Questions at a ferredoxin-type surface: a nanobody, mutation by mutation

Target, a 4Fe-4S ferredoxin-type domain-containing protein from Candidatus Lokiarchaeota: MNNKEGTFFSPKMKIVEVCHKCRACVYACPVKAIKWGVGEIIVDRFKCAQYVLKKGECFNCVAECHQGAIALEEYELKDGKIKKK
Binder, the starting nanobody: QVQLVESGGGSVQAGGSLRLSCAASGSISNINTRAWFRQAPGKGREGVAVIAPRPHYADAVKGRFTISQDNAKNTLYLQMNSLKPEDTAMYYCAASIRYSRDWRKLLPSDYDYWGQGTQVTVSS

Predicted starting complex, target first:
Amino acid sequence: MNNKEGTFFSPKMKIVEVCHKCRACVYACPVKAIKWGVGEIIVDRFKCAQYVLKKGECFNCVAECHQGAIALEEYELKDGKIKKK
Amino acid sequence: QVQLVESGGGSVQAGGSLRLSCAASGSISNINTRAWFRQAPGKGREGVAVIAPRPHYADAVKGRFTISQDNAKNTLYLQMNSLKPEDTAMYYCAASIRYSRDWRKLLPSDYDYWGQGTQVTVSS
């Protein structure tokens, strides 16, 4: 069974300086694709992509970020590779 | 703080077109959603279109209105085609720091910042 491919929106930390480091985005992710790294989030985009491509969309992490530190950006999963669009 | 200034309103006959603009300035780097709302006299403020992150439209304007943005100019647009008298209203630009799970509902309570409005009048 091949995994779904196509375009999807996935979180990226755009403004580290406004982040309150509350980790709400980490806990909100239904597939645990987000981890707290050194000073910012690290996103397993393949895990994120598999969820979003199956469900159509997901806002869980960004909806919990009340500081606007993370935003959704568009990516493409094609031939097993993910590229920012 | 964020300032939003609408422009491009005016009077037009039914079937005509107008393009609204909303210039954003101030502390805008963490704005994640932007939308157009409208309010006709004696009615509540209703959602028209939103980008978050894809466009979504109220049923009444689907196929006639197009929301877009130019991030280099920090400007939100609403292209309004095939205008009807029912489109007559004060149009407001709105912006929010956060995303809403209910973004397709176009809820005014989801938006932190608002412009002063620009009047659109469509005559028969």

Numbers run sequentially along each chain as shown, so the nanobody's do not follow an antibody numbering scheme. The structures and the outcomes below are all computed by a structure prediction model; none has been measured in a laboratory.

Where does the nanobody sit? The target's surface here is mixed. Phe9, Ile70, Ala71 and Leu72 lie in strands and, with Phe59 in a loop and Val62 in a helix, offer nonpolar surface. Around them are charged and polar groups: Lys14, Glu57, Asn60, Glu64 and the loop from His66 to Gly68. All three binding loops of the nanobody take part. In the first, Asn30 and Asn32 make hydrogen bonds, as do the backbones of Ser29 and Ile31. In the second, Pro53 and Arg54 meet the nonpolar strand surface. The third, long loop brings Tyr99 to Phe59, Val62, Ala71 and Leu72, and Arg101 to Asn60, Ala63 and Glu64. The starting nanobody is the first reference, and each candidate is compared with the reference of its moment.

What happens if an aromatic ring takes the place of a charge in the third loop? The first candidate carries R101Y. In the reference, Arg101 hydrogen-bonds to the target's Asn60, packs against Asn60 and Ala63, and forms a salt bridge with Glu64.
Result: the candidate is far less likely to bind, by the model, and the reference stays. No reliable placement emerges, so the new contacts cannot be read. A likely reason is that Tyr has no positive charge to offer Glu64.

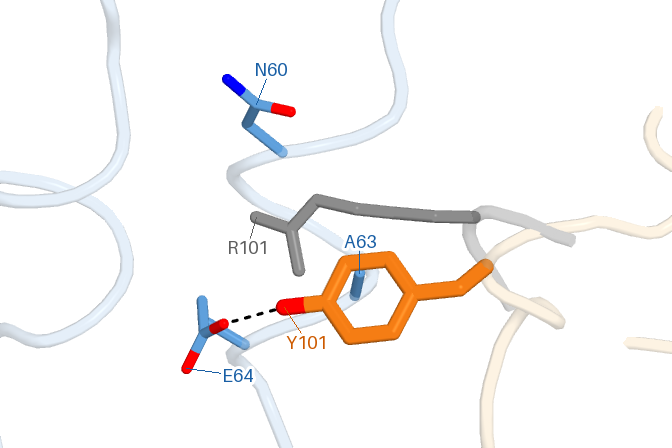
Close-up of R101Y near the target's Asn60, Ala63 and Glu64, with the old side chain gray, the new one orange and the target blue. Throughout, dashed lines are the polar contacts of just the one model drawn; the description keeps to bonds found in a majority of the models.

Can the third loop be trimmed at two points? The next candidate combines S96A and W103P. Ser96 has no steady contact with the target, while Trp103 packs on Phe59.
Result: by the model, this candidate is more likely to bind, and both mutations pass into the new reference. Pro103 still packs on Phe59, and Ala96 still touches nothing steadily. Elsewhere, His56 gains a hydrogen bond to Glu57, and Arg98 gains packing on Ala63 and a hydrogen bond to its backbone; Pro53 loses Phe59, and Arg101 loses its packing on Ala63. The smaller Pro may let neighboring residues resettle, but the pair cannot be split into separate credits.

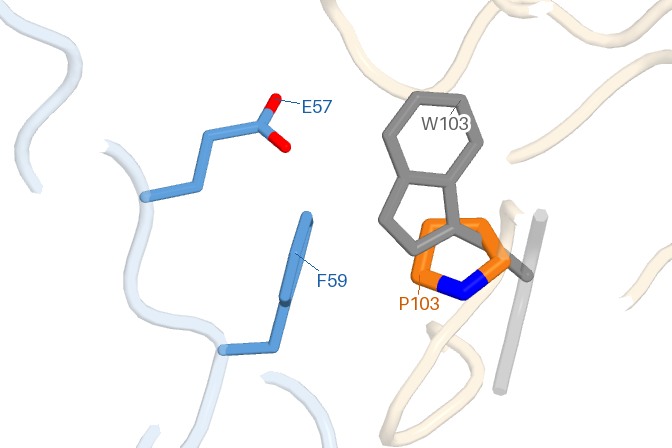
Close-up of W103P beside the target's Glu57 and Phe59.

Would longer, flexible nonpolar side chains serve the third loop? This candidate has I97L and R101M. Ile97 packs on the target's Gln67, and Arg101 holds its salt bridge with Glu64.
Result: it is far less likely to bind, by the model, so the reference is unchanged. The prediction settles on no trustworthy pose. Met cannot supply the charge that Arg101 offers Glu64, which may matter here, though I97L is not tested apart from it.

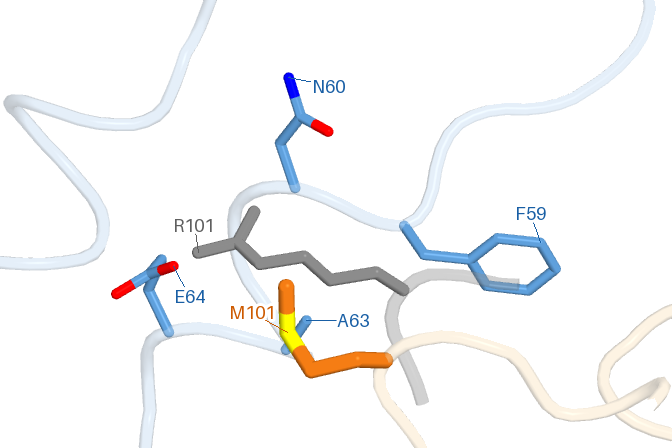
Close-up of R101M with the target's Phe59, Asn60, Ala63 and Glu64.

Can bulk in the second loop go with a slimmer side chain in the third? The candidate joins R54W and Y99M. Arg54 packs on Phe9; Tyr99 packs on Phe59, Val62, Ala71 and Leu72, and its side chain hydrogen-bonds to the backbone of Leu72.
Result: binding becomes far less likely, by the model, and neither mutation is kept. The contacts of the new residues remain unresolved. Met lacks both the ring and the hydroxyl of Tyr, a plausible handicap, but the share due to R54W is unknown.

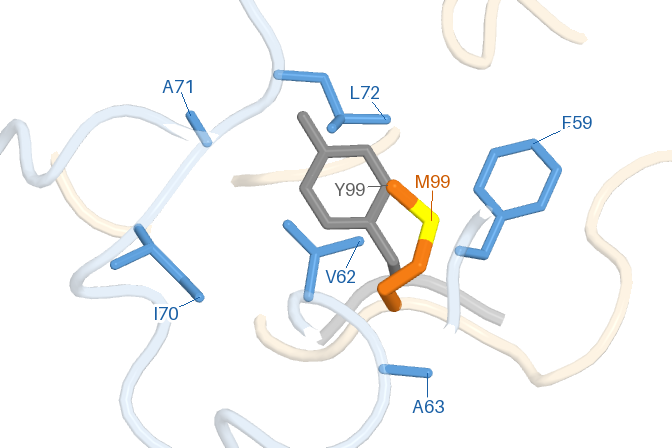
Y99M laid onto the earlier design's pose, with the target's Phe59, Val62, Ala63, Ile70, Ala71 and Leu72.

What does a positive charge do beside the target's Gln67? Here the sole mutation is I97R. Ile97, a nonpolar residue, packs on Gln67.
Result: the candidate is more likely to bind, by the model, and Arg97 joins the reference. The new side chain also packs on Gln67, while Arg98 gives up its packing on Ala63. The listed contacts therefore do not explain the gain; a long, polar side chain may simply suit this polar loop better.

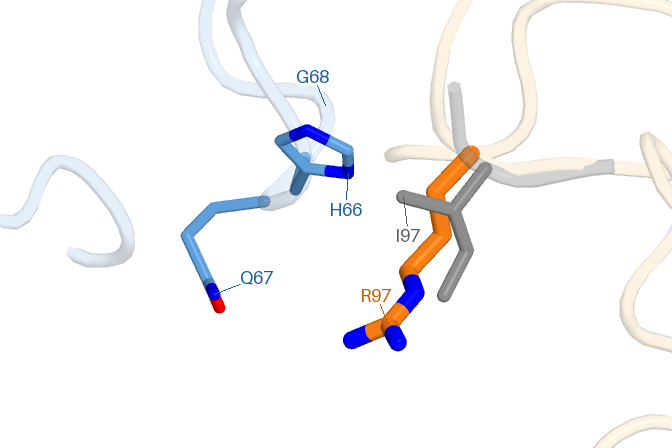
Close-up of I97R by the target's His66, Gln67 and Gly68.

How much depends on the polar ends of two third-loop residues? This candidate pairs Y99F with R101N. Tyr99 covers Phe59, Val62, Ala71 and Leu72 and hydrogen-bonds to the backbone of Leu72. Arg101 hydrogen-bonds to Asn60, packs on Ala63 and pairs with Glu64.
Result: far less likely to bind, by the model; the reference holds. No dependable pose is available. Phe drops the hydroxyl and Asn drops the charge, and either loss, or both, could contribute.

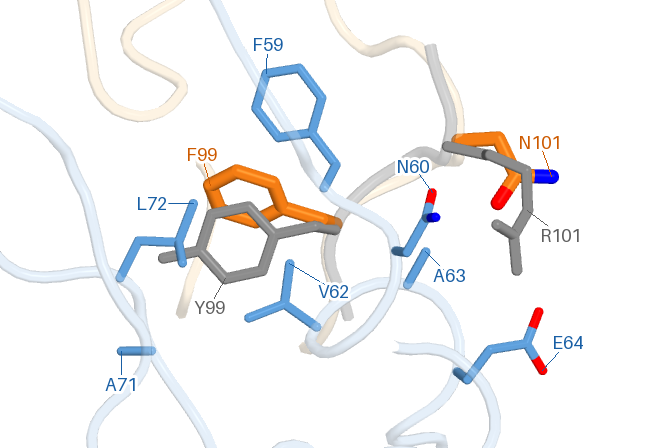
Close-up of Y99F and R101N with the target's Phe59, Asn60, Val62, Ala63, Glu64, Ala71 and Leu72.

Will the second loop accept a charge against the strands? The single mutation is P53K. Pro53 packs on the target's Phe9 and Leu72.
Result: the model makes this candidate far less likely to bind, and Pro53 remains. Lys53 cannot be placed with confidence. A charged side chain is a poor match for two nonpolar neighbors, which probably counts against it.

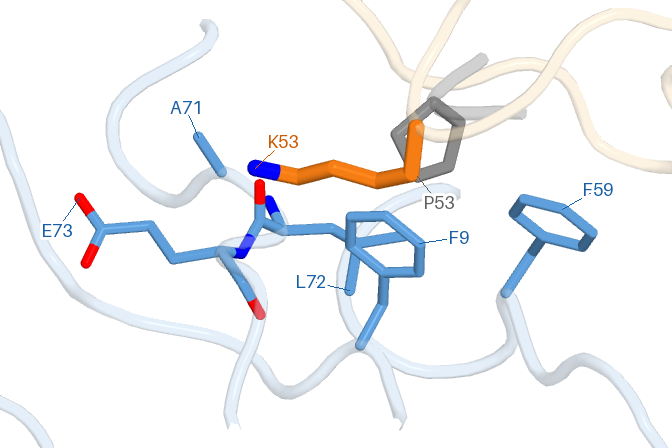
P53K laid onto the earlier design's pose, near the target's Phe9, Phe59, Ala71, Leu72 and Glu73.

Does Tyr at position 101 fare differently with a changed first loop? The candidate combines N32T and R101Y. Asn32 hydrogen-bonds to the backbones of Gly68 and Ile70 and packs on Ala71; Arg101 still contacts Asn60, Ala63 and Glu64.
Result: the pair is far less likely to bind, by the model, and is set aside. Its interface is not resolved. Tyr again brings no charge to Glu64, in line with R101Y alone in the starting nanobody, while the effect of N32T stays open.

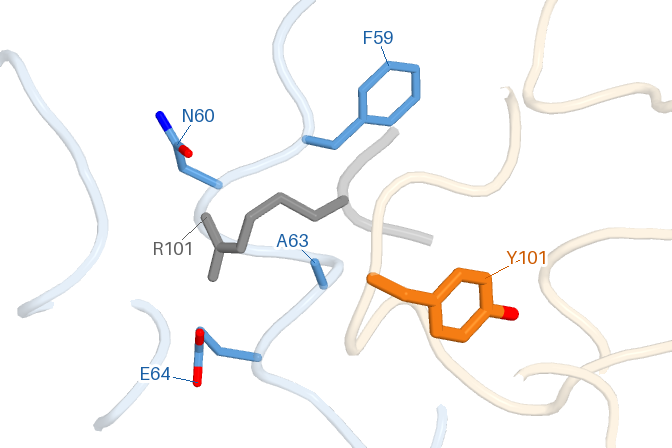
R101Y laid onto the earlier design's pose, with the target's Phe59, Asn60, Ala63 and Glu64.

Could the second loop turn from a polar contact to a greasy one? This candidate has P55A and H56F. Pro55 has no steady contact with the target; His56 hydrogen-bonds to Glu57.
Result: it is far less likely to bind, by the model, so both positions revert. Phe56 now packs on Phe59 in place of the hydrogen bond, Ala55 touches nothing steadily, and the nanobody sits differently on the target. Phe cannot hydrogen-bond to Glu57 through its side chain, which may help explain the shift, though P55A could also play a part.

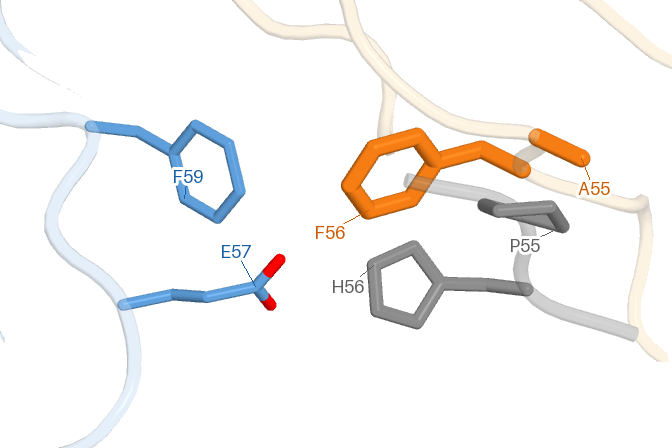
Close-up of H56F and P55A beside the target's Glu57 and Phe59.

Is nonpolar character alone enough at position 99? Y99L is tested by itself. Tyr99 spans Phe59, Val62, Ala71 and Leu72, with a hydrogen bond to the backbone of Leu72.
Result: by the model, the candidate is far less likely to bind, and Tyr99 is retained. Leu99 has no reliable pose. Leu is nonpolar but has neither an aromatic ring nor a hydroxyl, so the combination in Tyr appears to matter.

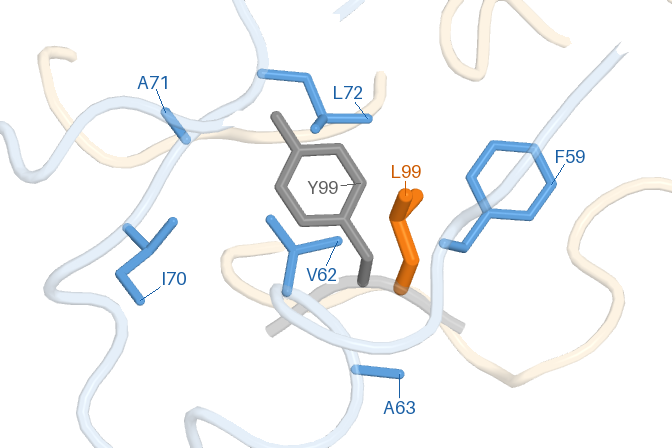
Close-up of Y99L with the target's Phe59, Val62, Ala63, Ile70, Ala71 and Leu72.

Is there room for larger nonpolar groups on either side of Arg98? The mutations are R97W and S100I. Arg97 packs on Gln67, and the small Ser100 only grazes Phe59 and Ala63.
Result: this candidate, too, is far less likely to bind, by the model; the reference stays in place. The new contacts are undetermined. Ile is bulkier than Ser and may crowd its position, but R97W changes at the same time and cannot be cleared or blamed.

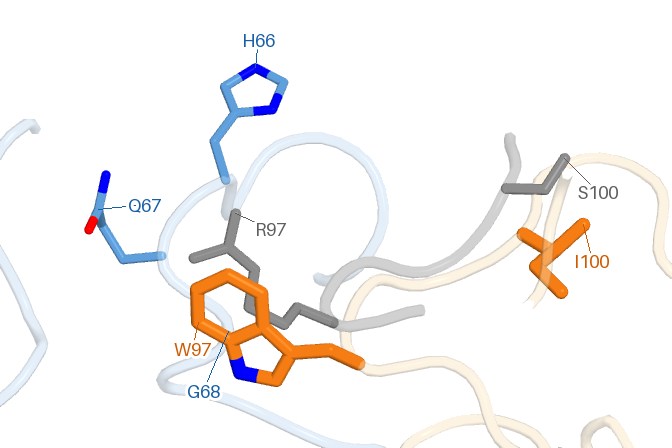
Close-up of R97W and S100I near the target's His66, Gln67 and Gly68.

What if two aromatic rings enter the middle of the third loop? The candidate carries R98Y and S100F. Arg98 hydrogen-bonds to the backbone of Ala63 and to His66, and packs on His66; Ser100 makes only slight contact with Phe59 and Ala63.
Result: the prediction is a far lower likelihood of binding, and neither ring is adopted. No pose is firm enough to interpret. Phe is much larger than Ser and could be hard to accommodate, while Tyr removes the charge of Arg98; the two effects are not separated.

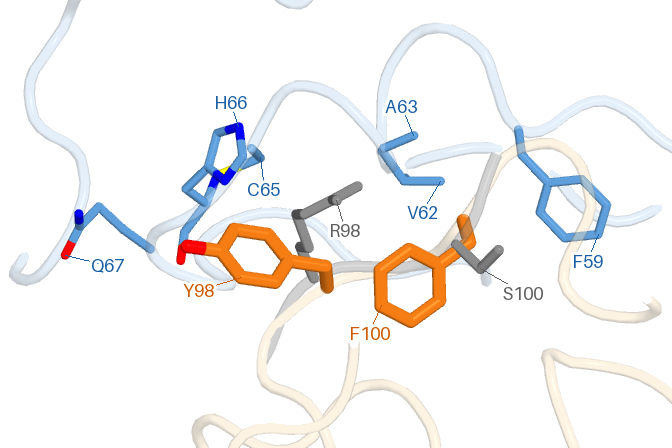
R98Y and S100F laid onto the earlier design's pose, with the target's Phe59, Val62, Ala63, Cys65, His66 and Gln67.

Can a larger aromatic ring replace Tyr99? Y99W comes together with N30L. Asn30 hydrogen-bonds to the backbone of Gln67 and packs on Gly68; Tyr99 has the same four packing partners and its hydrogen bond to the backbone of Leu72.
Result: the candidate is far less likely to bind, by the model, and is not carried forward. Trp99 does pack on Phe59, Val62, Ala71 and Leu72, but the hydrogen bond to Leu72 is gone. Leu30 makes only faint contact with Lys14 and Ile15. The backbones of Ser29 and Ile31 gain hydrogen bonds to Lys14, and Arg97 gains one to the backbone of Gln67; Arg98 loses its bond to Ala63, and Arg101 its bond to Asn60. Lost polar contacts may outweigh the gains, with no single culprit.

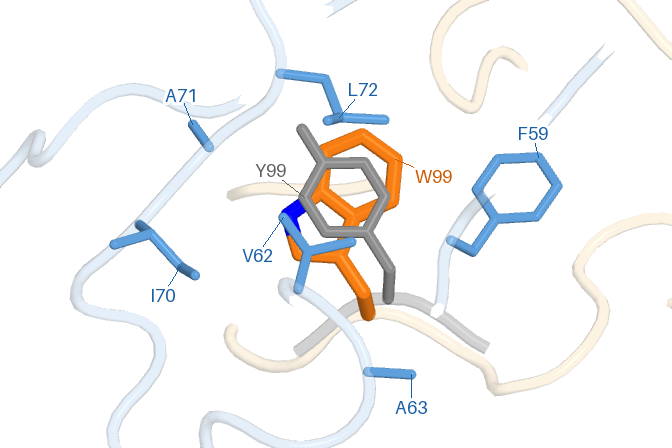
Close-up of Y99W with the target's Phe59, Val62, Ala63, Ile70, Ala71 and Leu72.

Could small polar or acidic groups work near Phe59? This candidate has Y99N and P103D. Tyr99 packs on Phe59, Val62, Ala71 and Leu72 and hydrogen-bonds to the backbone of Leu72, while Pro103 packs on Phe59.
Result: far less likely to bind, by the model, so the reference keeps both residues. The placement is too uncertain to list new contacts. Polar Asn and charged Asp are both weaker matches for nonpolar surface, a reasonable but unseparated explanation.

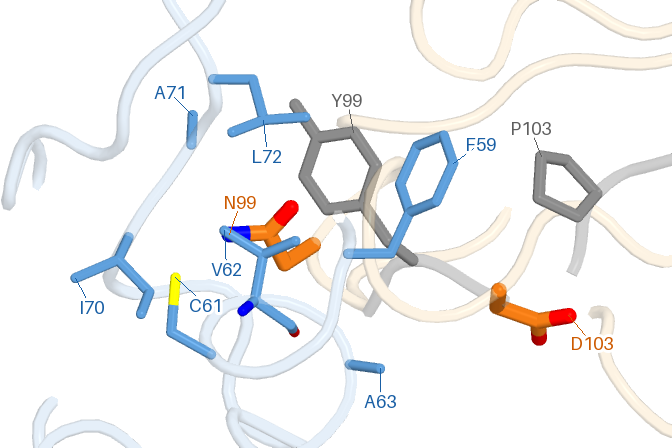
Y99N and P103D laid onto the earlier design's pose, near the target's Phe59, Cys61, Val62, Ala63, Ile70, Ala71 and Leu72.

What if charge leaves position 98 and appears next door? The mutations are R98L and Y99K. Arg98 hydrogen-bonds to the backbone of Ala63 and to His66, packing on the latter; Tyr99 occupies the nonpolar patch and bonds to the backbone of Leu72.
Result: the candidate becomes far less likely to bind, by the model, and the reference is unaltered. Its contacts cannot be assigned. Leu gives up the polar reach of Arg, and Lys puts a charge among nonpolar groups, so both may hurt.

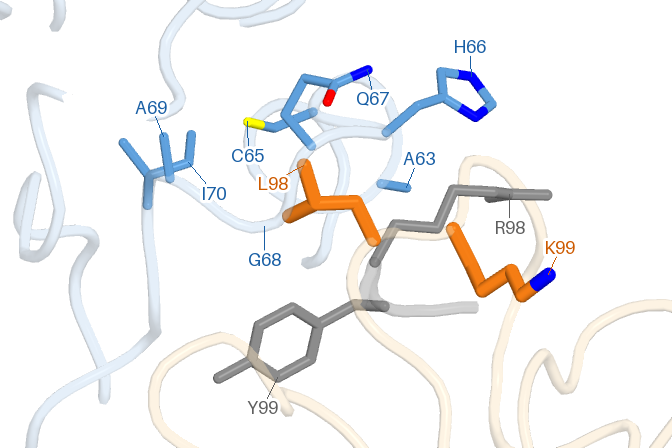
R98L and Y99K laid onto the earlier design's pose, with the target's Ala63, Cys65, His66, Gln67, Gly68, Ala69 and Ile70.

Does position 100 tolerate a modest polar enlargement? S100N stands alone. Ser100 barely reaches Phe59 and Ala63.
Result: even this one mutation leaves the candidate far less likely to bind, by the model, and Ser100 stays. Asn100 has no confident placement. So slight a starting contact does not account for so large a drop; limited space for a side chain bigger than Ser is one possibility.

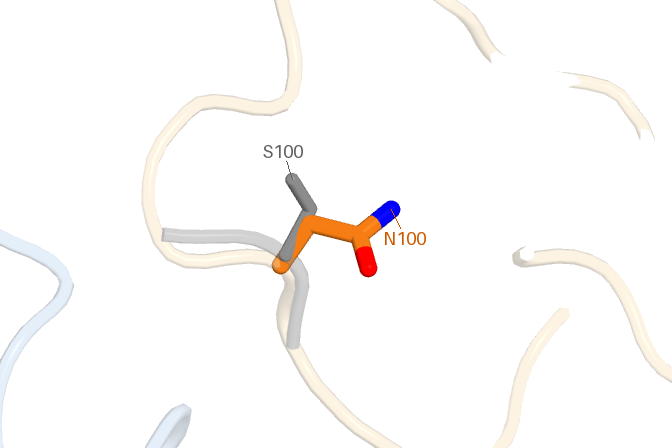
Close-up of S100N, with no target residue near enough to be drawn.

Can position 56 change its ring and still meet Glu57? The candidate joins H56Y with D102E. His56 hydrogen-bonds to the target's Glu57; Asp102 has no steady target contact.
Result: this candidate is more likely to bind, by the model, and both mutations enter the reference. Tyr56 keeps the hydrogen bond to Glu57, and Glu102 remains without steady contact. Arg104 gains a salt bridge with Glu57, while Arg54 loses a hydrogen bond to the backbone of Gly56 and Tyr99 loses its packing on Phe59. The new pairing of opposite charges may help, but the gain belongs to the two mutations together.

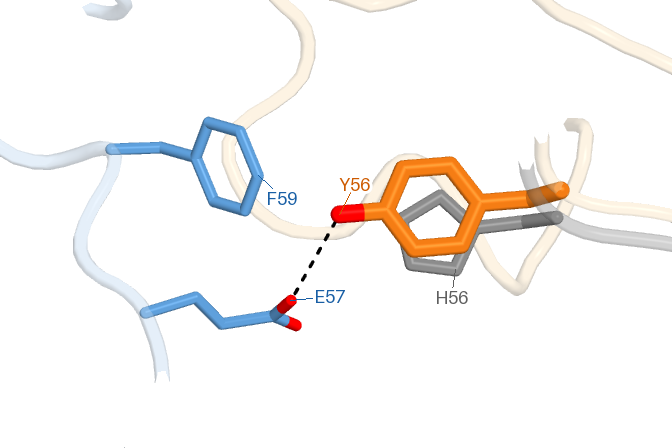
Close-up of H56Y with the target's Glu57 and Phe59.

What if one positive charge is reversed and another removed? Here R97E meets R101L. Arg97 packs on Gln67; Arg101 hydrogen-bonds to Asn60, packs on Ala63 and forms its salt bridge with Glu64.
Result: the model finds the candidate far less likely to bind, and the reference keeps both Arg residues. No sound pose supports a reading of the new contacts. Leu has no charge for Glu64, a probable cost, while the effect of R97E is not isolated.

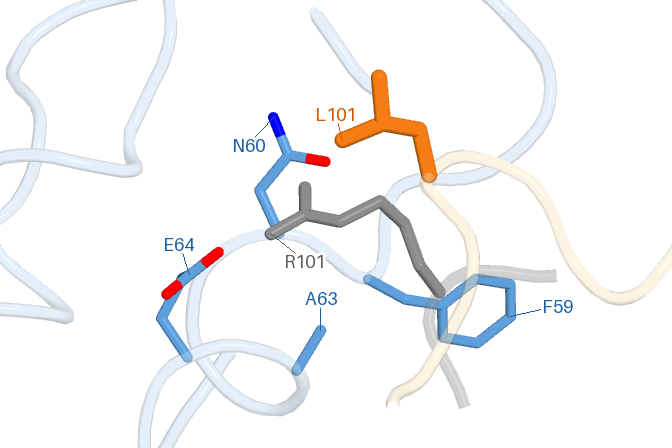
Close-up of R101L with the target's Phe59, Asn60, Ala63 and Glu64.

Can the second loop spread more nonpolar surface while a charge is kept at position 104? This candidate combines P53I and R104K. Pro53 packs on Phe9 and Leu72; Arg104 forms a salt bridge with Glu57.
Result: it is about as likely to bind as the reference, by the model, and the reference is kept. Ile53 packs on Phe9, Glu57, Phe59 and Leu72, but Lys104 has no steady contact. Arg97 gains a hydrogen bond to the backbone of His66, Arg98 packs on Ala63 and Tyr99 on Phe59; Asn32 loses its bond to the backbone of Ile70, and Arg54 its packing on Phe9. Gains and losses may roughly cancel.

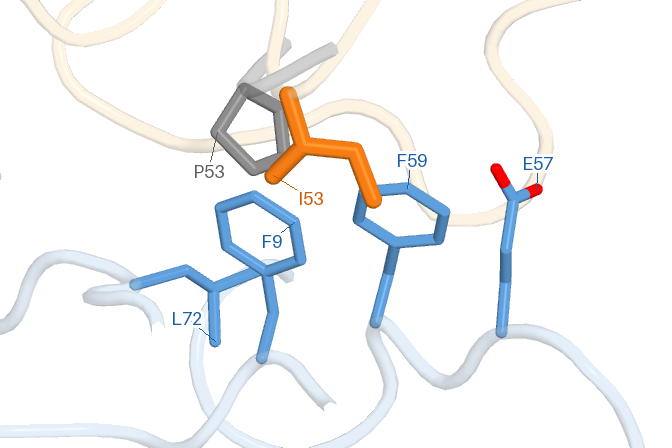
Close-up of P53I with the target's Phe9, Glu57, Phe59 and Leu72.

Which design stands at the end? It is the reference with S96A, I97R, W103P, H56Y and D102E, and by the model it is far more likely to bind than the starting nanobody.
Best design, the nanobody with those five mutations: QVQLVESGGGSVQAGGSLRLSCAASGSISNINTRAWFRQAPGKGREGVAVIAPRPYYADAVKGRFTISQDNAKNTLYLQMNSLKPEDTAMYYCAAARRYSREPRKLLPSDYDYWGQGTQVTVSS

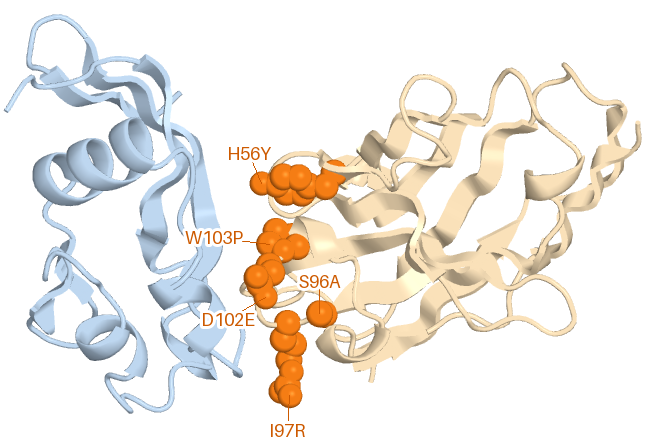
The whole complex, with the target pale blue, the binder pale orange and the side chains that differ from the start shown as orange spheres.

What, then, does this target want from a binder? The predictions favor an aromatic side chain with a polar end at position 99, against Val62, Ala71 and Leu72. Leu alone fares far worse there; Phe, Met, Trp, Asn and Lys also fail, though each comes with a second mutation. At position 101 they favor Arg, which can meet Glu64 and Asn60. Tyr alone fails in the starting nanobody, and Asn, Met and Leu fail in pairs.

Position 53 suits a nonpolar residue facing Phe9 and Leu72: Pro works, Ile holds level alongside R104K, and Lys is strongly disfavored. Position 100 seems to need something as small as Ser, since Asn alone fails and Ile and Phe fail in company. At position 97, Arg is predicted to improve on Ile, although the contacts do not show why.

Other lessons are softer. Arg98 reaches Ala63 and His66, and both of its replacements fail, but only in pairs. Asn30 and Asn32 supply hydrogen bonds to the target's backbone and are best kept, though neither is tested alone. A side chain that can hydrogen-bond to Glu57 looks sensible at position 56, and Pro at 103 keeps contact with Phe59. Arg104 can pair with Glu57, yet losing that contact is tolerated when P53I is present. Above all, the predictions advise against placing charge on the nonpolar patch, removing the positive charge opposite Glu64, or adding bulk at position 100.